Designing a minibinder for an Arthrobacter DUF6318 protein, one mutant at a time

The target is a DUF6318 domain-containing protein from the bacterium Arthrobacter, and the sequence used here may be a single domain of it.

Target sequence: MPKDASLKSQQGLEAFIPYWFETVSYAYETGDLEKIKSITSPECALCNAVFEDISSWTVEERWIVGGKLQVTKIEDRYVQTTSGGYAPYIFFSQEPLSYYSSGSLEGESDGIAEPTLWIPEVHYRAGAWHMVDLARPEGAKE

The site is a groove-and-edge surface with several kinds of chemistry. One target strand, running from D133 to K141, offers its backbone for pairing and carries the basic residues R136 and K141. Nearby are I119, P120 and the acidic E121. A second patch, from R77 to Y89, combines a basic residue, small polar threonines and the aromatic Y89. A short helical stretch around A45, L46 and A49 lies at the margin. Structures and outcomes alike come from a computer model that judges predicted interfaces; nothing here is measured.

The binder is a 63-residue minibinder.

Starting design: GKKTYLHFKGSERRAYDWLRFIVYDILKENGVDDPTNELIDKYVPVLKKFLKDNGFVFVVTKQ

The predicted pose of the binder on its target:
């Protein structure tokens, strides 16, 4: 983790965000969720869905190739939400994913080719930032 | 008339905070350097009415 990511400040928050996304990428690459779960609250429903996708696949002789997440822009007002956290706007993309079982390609996903906006809720708790929630606007109409 | 549906995946609280940040941005663009929570909260209903009057409907769904 970058040194700055432990700071209780705008600088610290803006260092934590890319680290969080890099740690998700590590979880895709390795199937190891220990670190990402240590910086994520169990309250985060979208986070838990991502973790379940990884853990449900990466058992025994199964792994994922690709899926790297890259933060392309952070719009951070450093203004507290009504619950006392911070909600920077995070634009990111994700490389394509390939799902393998015993060396055989079993599935693919295009990832997220175009920058996509997620709006986290991040709290500073016990000397460290934690991802508490992820929300997202999905644009007009359905 | 015709309605436009704006989907937000999260909670009602998170959707409210999203509207607050839109108000914050509008106030900053109009010369308010440090919008207070009181001022922001005063204008959230105004933003909601403006959006409704222009055919926007918010739909909040949990993830």
């Amino acid at each position: 983790m970058p040194k700055d990511a432990s700071l209780k400040s705008q600088q610290g928050l803006e260092a934590f965000i890319p680290y969080w996304f890099e740690t998700v990428s590590y979880a895709y690459e390795t199937g190891d969720l220990e670190k990402i779960k240590s910086i994520t609250s169990p309250e985060c429903a979208l986070c838990n869905a991502v973790f379940e996708d990884i853990s449900s696949w990466t058992v025994e002789e199964r792994w994922i190739v690709g899926g790297k997440l890259q933060v392309t822009k952070i719009e951070d007002r450093y203004v507290q939400t009504t619950s006392g956290g911070y909600a920077p706007y995070i634009f990111f993309s994700q490389e394509p994913l390939s799902y393998y079982s015993s060396g055989s390609l079993e599935g693919e996903s295009d990832g997220i080719a175009e920058p996509t906006l997620w709006i986290p809720e991040v709290h500073y708790r016990a000397g460290a930032w934690h991802m508490v929630d992820l929300a997202r606007p999905e644009g007009a109409k359905e | 008339g015709k309605k436009t549906y704006l989907h937000f995946k999260g909670s009602e609280r998170r959707a409210y905070d999203w509207l607050r940040f839109i108000v914050y941005d509008i106030l900053k663009e109009n010369g308010v350097d440090d919008p207070t929570n009181e001022l922001i909260d005063k204008y959230v209903p105004v933003l909601k009415k403006f959006l409704k009057d222009n055919g926007f409907v918010f739909v909040v769904t949990k993830q």

In its predicted complex, binder strand 1 (T4 to K9) pairs with the target strand, helix 1 (R13 to D25) covers the threonines, R77 and Y89, and the C-terminal Q63 reaches the helical margin. Each mutant below is built on the parent, meaning the best design so far, and the starting design is the first parent.

The first mutant carries Y5E/F21L. Y5, on strand 1, pairs backbone to backbone with target K141 and rests its ring against it. F21, on helix 1, packs against target R77, V79, A87 and Y89. Would Y5E/F21L tighten or loosen the grip on the target?

Result: Tighten it, according to the model. The mutant becomes the new parent. E5 keeps the backbone pairing and the contact with K141, while L21 touches only R77 and Y89. An acidic side chain beside a lysine is a plausible gain, but the two changes come together, so neither can claim the credit.

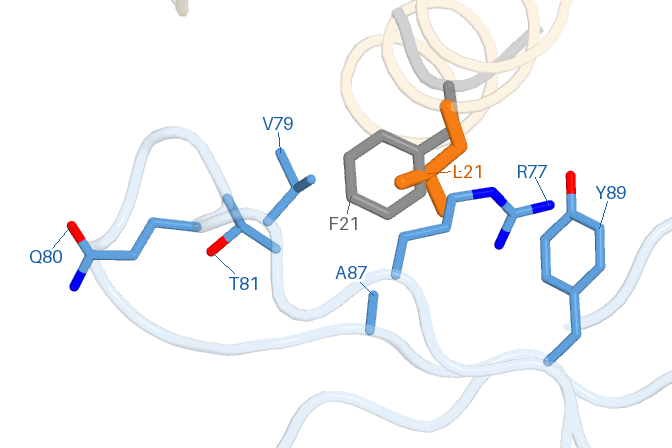
Close-up of F21L, with the old side chain in gray, the new one in orange and target residues including R77, V79, A87 and Y89 in blue. These views use one predicted model apiece and draw its polar contacts as dashes; the description keeps to bonds found in a majority of the models.

The next mutant changes two helix 1 positions, R14I/Y16Q. In the parent, R14 forms salt bridges with target E121 and D133, and its side chain hydrogen-bonds to the backbone of I119 and P120. Y16 packs on target T82. How does R14I/Y16Q look for binding?

Result: Poor; predicted binding deteriorates sharply, and the parent stays. The model gives no reliable placement for this mutant, so there are no new contacts to read. Isoleucine cannot replace arginine's charge pairing with the two acids, which may be part of the problem, though Y16Q could contribute too.

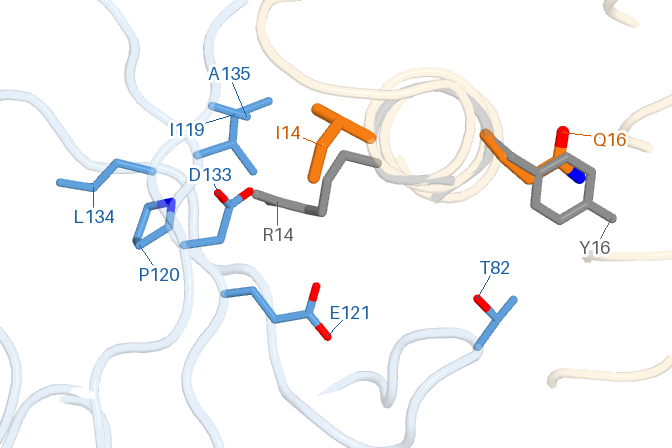
Close-up of R14I and Y16Q, the variant laid onto the earlier design's pose, near target T82, I119, P120, E121 and D133.

Now E5K/R20N. E5 sits against target K141 and pairs with its backbone. R20, on helix 1, uses its side chain to hydrogen-bond to the backbone of target Q80. Is binding to the target preserved, improved, or reduced following E5K/R20N?

Result: Reduced, and by a large margin in the prediction. The parent is kept. Again the model cannot settle on a binding pose. E5K puts a positive charge where the parent holds a negative one, next to a target lysine, so repulsion is a likely factor; the share owed to R20N is unknown.

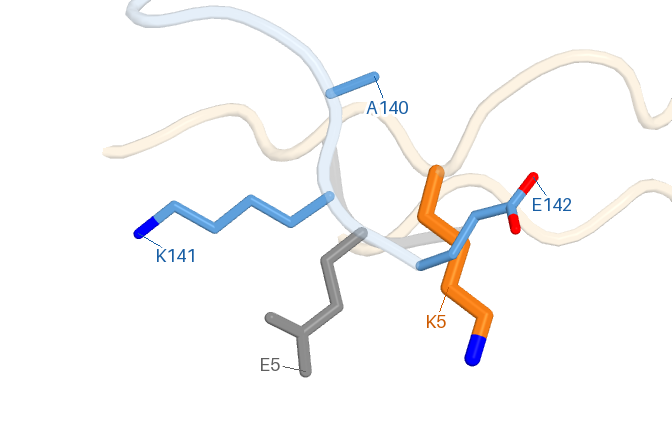
Close-up of E5K, the variant laid onto the earlier design's pose, near target A140, K141 and E142.

The next mutant trims two side chains to alanine, Y24A/N37A. Y24, on helix 1, packs on target R77 and V79. N37, on helix 2, makes only slight contact with V79 and Q80. Would Y24A/N37A tighten or loosen the grip on the target?

Result: Loosen it, with a large predicted loss, so the parent stands. Neither alanine keeps a steady contact with the target. L21 also loses its packing on R77, while R20 gains a touch on T82. The missing bulk of the tyrosine is the likelier cause, since it made the larger contact, but the pair is not separated here.

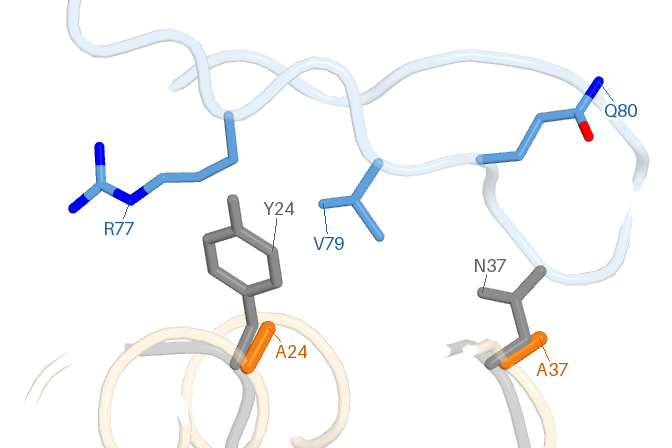
Close-up of Y24A and N37A near target R77, V79 and Q80.

Two neighbors on strand 1 change next, H7Y/F8R. H7 pairs backbone to backbone with target E138 and G139 and packs on K141. F8 packs on target A135, R136 and P137. How does H7Y/F8R look for binding?

Result: Poor; the model expects much weaker binding, and the parent is retained. No dependable pose emerges. F8R swaps an aromatic ring for a positive charge close to target R136, which may well be unfavorable, though H7Y cannot be cleared of blame.

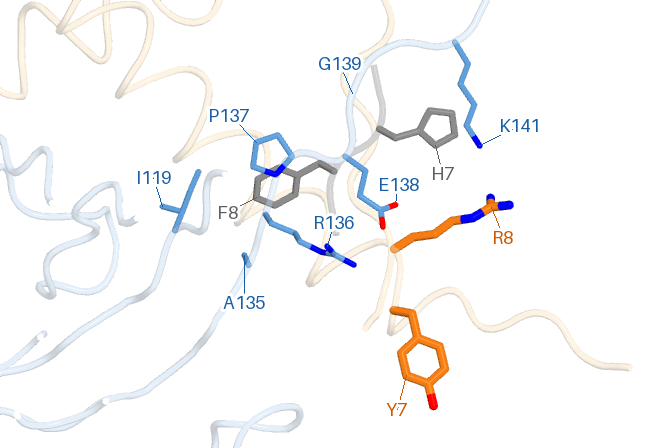
Close-up of H7Y and F8R, the variant laid onto the earlier design's pose, near target A135, R136, P137, E138 and K141.

The next mutant returns to two positions already altered, with E5T/L21Y. E5 pairs with and packs on target K141; L21 packs on R77 and Y89. Is binding to the target preserved, improved, or reduced following E5T/L21Y?

Result: Reduced, again by a large predicted margin, and the parent remains. Y21 actually gains contacts, packing on R77, V79, A87 and Y89 and hydrogen-bonding to the backbone of V79 and A87. T5, however, keeps only faint contact with G139, A140 and K141, and the strand loses some of its other contacts. Threonine has no charge to offer K141, which may matter, but the two changes remain tangled. More contacts at one position do not guarantee a better design.

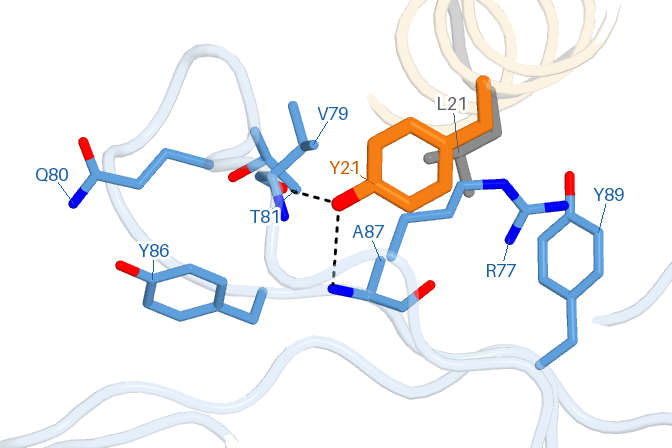
Close-up of L21Y near target R77, V79, A87 and Y89.

Position 21 changes again in K3R/L21T. K3, in the loop before strand 1, just grazes target K141 and E142. L21 packs on R77 and Y89. Would K3R/L21T tighten or loosen the grip on the target?

Result: Loosen it, by the model's estimate, though less drastically than the mutants just before it. The parent stays. R3 grazes the same two residues and T21 still packs on R77 and Y89, so the listed contacts do not explain the drop. Threonine is smaller and more polar than leucine, which may make its packing less favorable.

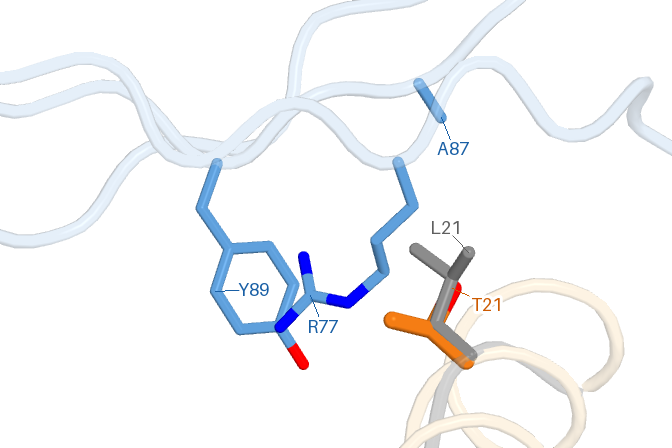
Close-up of L21T near target R77, A87 and Y89.

The next mutant is K9R/R14M. K9, on strand 1, pairs backbone to backbone with target R136 and packs on R136 and E138. R14 has its salt bridges to E121 and D133 and its side-chain hydrogen bonds to the backbone of I119 and P120. How does K9R/R14M look for binding?

Result: Promising: predicted binding improves, and this mutant becomes the parent. R9 keeps the backbone pairing and adds a salt bridge with E138, despite lying close to the like-charged R136. M14 gives up the salt bridges and packs on D133, L134 and A135. A long, flexible, greasy side chain may suit this spot, but K9R arrives with it and the gain cannot be divided.

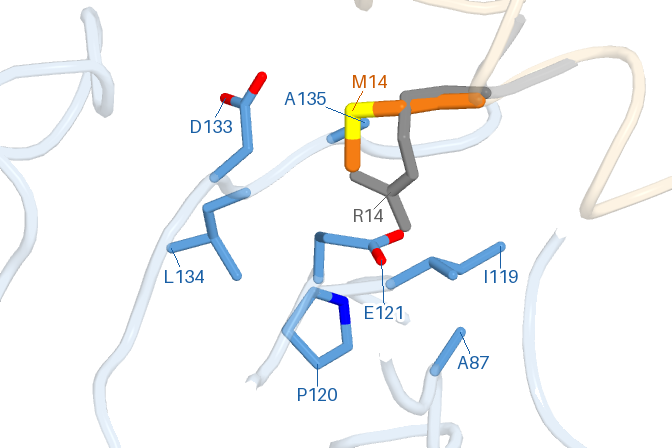
Close-up of R14M near target I119, P120, E121, D133, L134 and A135.

Next comes H7S/L21V. H7 pairs with the backbone of target E138 and G139, and its side chain packs on E138 and K141. L21 packs on R77 and Y89. Is binding to the target preserved, improved, or reduced following H7S/L21V?

Result: Reduced, with a large predicted drop, so the parent holds. S7 keeps the backbone pairing but loses the side-chain packing on E138 and K141. V21 still touches R77 and Y89. Serine's small size is a reasonable suspect, though valine is also smaller than leucine and may share the cost.

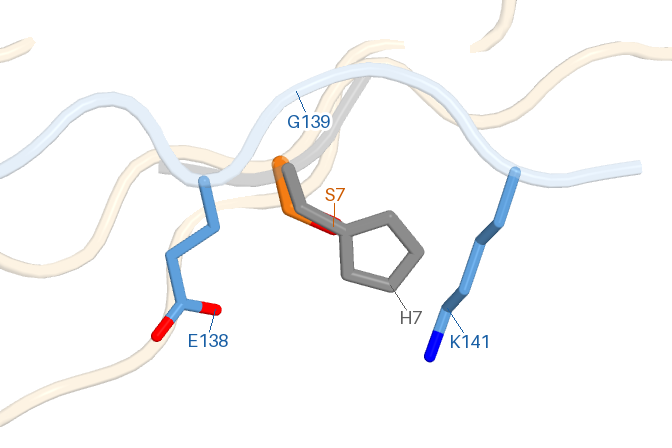
Close-up of H7S near target E138, G139 and K141.

The next mutant is H7F/D17P. H7 has the contacts just described. D17, on helix 1, packs on target T81 and T82, and its side chain hydrogen-bonds to T82, both side chain and backbone, while lying close to the like-charged E121. Would H7F/D17P tighten or loosen the grip on the target?

Result: Loosen it, very markedly in the prediction. The parent is unchanged. The model finds no trustworthy pose. Proline tends to disrupt a helix and cannot replace aspartate's hydrogen bonds, so D17P probably hurts; what H7F does alone is not shown.

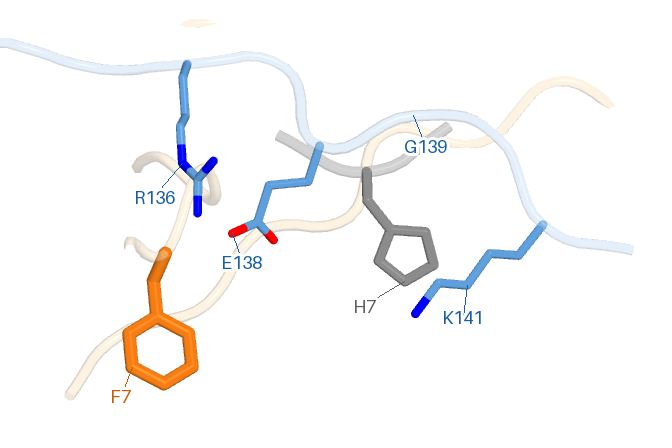
Close-up of H7F, the variant laid onto the earlier design's pose, near target R136, E138, G139 and K141.

A single change follows at the same helix position, D17E, which lengthens the acidic side chain that holds T82. How does D17E look for binding?

Result: Promising: the model predicts better binding, and the mutant becomes the parent. E17 keeps the packing on T81 and T82 and both hydrogen bonds to T82, and the close approach to E121 is no longer seen. Nearby, R13 gains a salt bridge with D133, and M14 now reaches I119 and E121. Because this change is alone, the gain belongs to it; the extra length may ease the crowding of like charges.

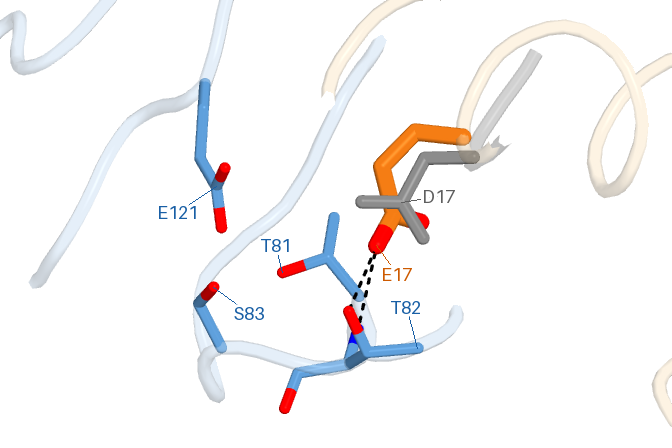
Close-up of D17E near target T81, T82, S83 and E121.

Two helix 1 residues change in M14D/W18V. M14 packs on target I119, E121, D133 and A135. W18 packs on Y89, I119 and P137 and hydrogen-bonds to Y89. Is binding to the target preserved, improved, or reduced following M14D/W18V?

Result: Reduced, and heavily so in the prediction; the parent stays. No reliable pose is found. M14D brings a negative charge toward E121 and D133, and W18V removes a large aromatic surface. Either could plausibly do harm, and the mutant does not say which dominates.

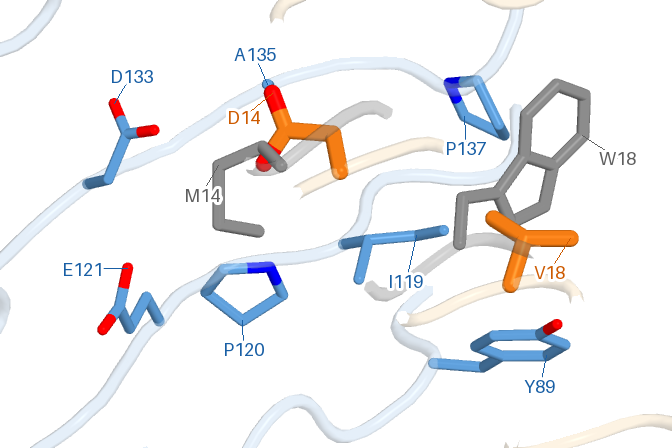
Close-up of M14D and W18V near target Y89, I119, E121, D133 and P137.

Attention moves to the C-terminus with Q63N. Q63 packs on target A45, L46 and A49, at the helical margin of the site. Would Q63N tighten or loosen the grip on the target?

Result: Neither, likely; predicted binding is about the same, and the parent is kept. N63 still packs on A45 and L46 but no longer reaches A49. Asparagine is a slightly shorter version of the same polar group, so a small effect is reasonable.

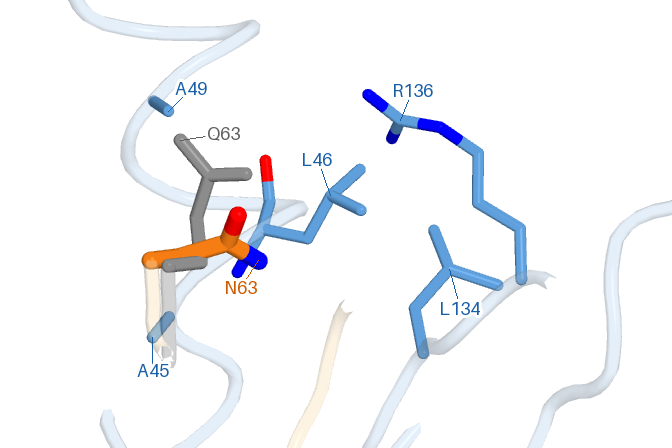
Close-up of Q63N near target A45, L46 and A49.

The next mutant is K28V/L47F, with K28 near the end of helix 1 and L47 on helix 2. Neither residue has a steady contact with the target. How does K28V/L47F look for binding?

Result: Unremarkable, with predicted binding essentially unchanged, so the parent remains. V28 and F47 do not make steady contact with the target either, which fits the flat outcome.

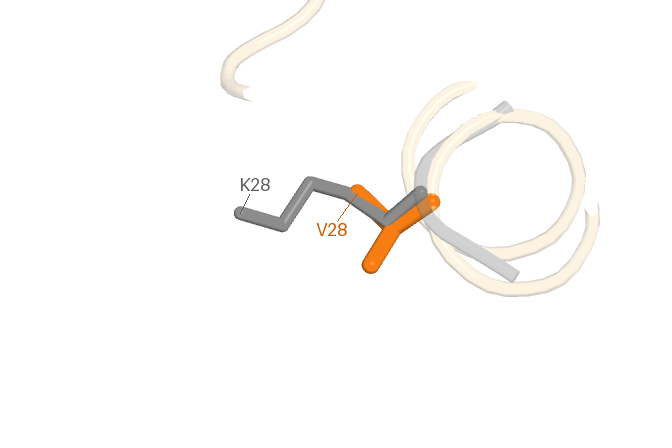
Close-up of K28V, with no target residue close enough to be drawn.

Now N37P/Q63N. In this parent, N37 hydrogen-bonds through its side chain to the backbone of target Q80, and Q63 packs on A45, L46 and A49. Is binding to the target preserved, improved, or reduced following N37P/Q63N?

Result: Preserved, as far as the model can tell, and the parent is not replaced. P37 loses the hydrogen bond but packs on V79, N63 keeps A45 and L46, and Y16 gains contact with T82. The new packing may offset the lost polar contact.

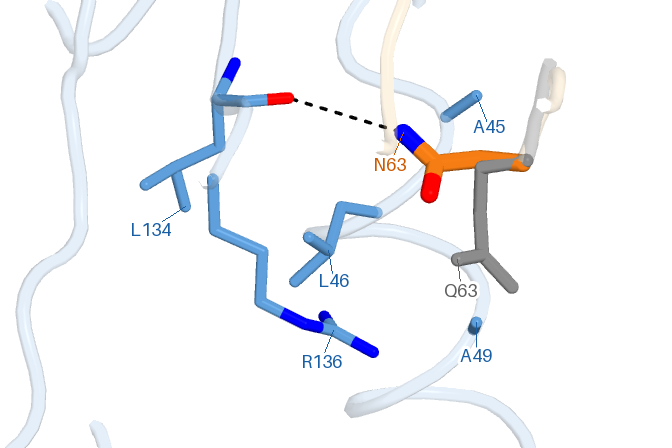
Close-up of Q63N, in the mutant that also carries N37P, near target A45, L46 and A49.

Position 63 changes once more, this time alone and to an aromatic residue, Q63F. The glutamine it replaces has the same three contacts, A45, L46 and A49. Would Q63F tighten or loosen the grip on the target?

Result: Neither, likely; the prediction is about level, and the parent stays. F63 packs on L46, W118 and A135 instead, while R9 loses its packing on R136. The gain in aromatic contact may be balanced by that loss.

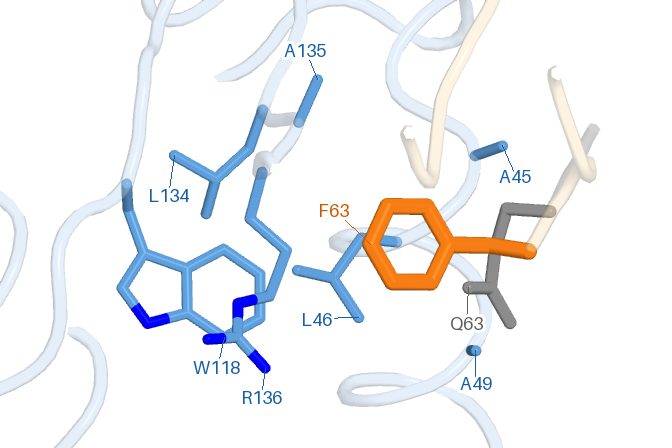
Close-up of Q63F near target L46, W118 and A135.

The last mutant is E17A, a single change. E17 packs on target T81 and T82 and hydrogen-bonds through its side chain to both the backbone and side chain of T82. How does E17A look for binding?

Result: Poor; predicted binding falls steeply, and the parent stands. A17 only grazes T81 and A87, and Q63 loses its contacts with A45 and A49. With one change made, the loss traces to position 17, most simply because alanine cannot form the hydrogen bonds to T82.

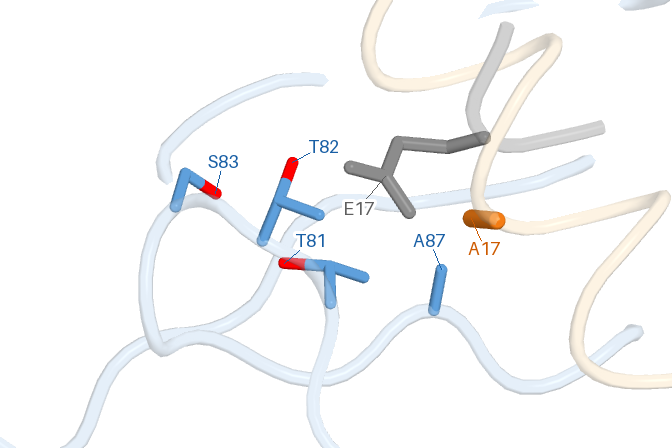
Close-up of E17A near target T81, T82, S83 and A87.

The best design overall is therefore the D17E mutant, which carries Y5E, K9R, R14M, D17E and F21L relative to the start. It is predicted to bind far better than the starting design.

Final design: GKKTELHFRGSERMAYEWLRLIVYDILKENGVDDPTNELIDKYVPVLKKFLKDNGFVFVVTKQ

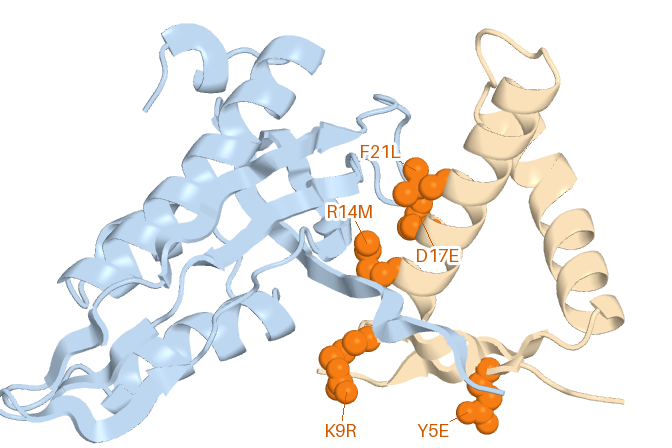
The whole final complex, with the target in pale blue, the binder in pale orange and the side chains that differ from the start shown as orange spheres.

What does this target want from a binder? The predictions favor a strand that pairs with the target's E138 to K141 edge and a helix that lies across T81, T82, R77 and Y89. The clearest lesson is at position 17, where single changes isolate the effect: an acidic side chain long enough to hold T82 is favored, glutamate over aspartate, and alanine is costly.

The other lessons are less certain, because the changes came in pairs. At position 5, facing K141, glutamate appears in the improved design, while mutants with lysine or threonine there fare much worse. At position 7, histidine is the safe choice, since mutants with tyrosine, serine or phenylalanine all drop sharply. At position 9, arginine can bridge to E138. At position 14, methionine is favored in company with R9; mutants with isoleucine or aspartate do badly, so being greasy is not enough by itself, and a negative charge near E121 and D133 looks unwise. At position 21, leucine is the best choice seen, with tyrosine, threonine and valine all appearing in weaker mutants. Aromatic residues at 8, 18 and 24 are best kept, as each mutant that loses one is predicted to bind far less well.

Position 63 is forgiving, accepting glutamine, asparagine or phenylalanine with little predicted change, and position 37 tolerates proline. Such places are better used for other design needs than for seeking affinity. Above all, the predictions advise against placing like charges together, cutting away large side chains on helix 1, or putting proline in the middle of that helix.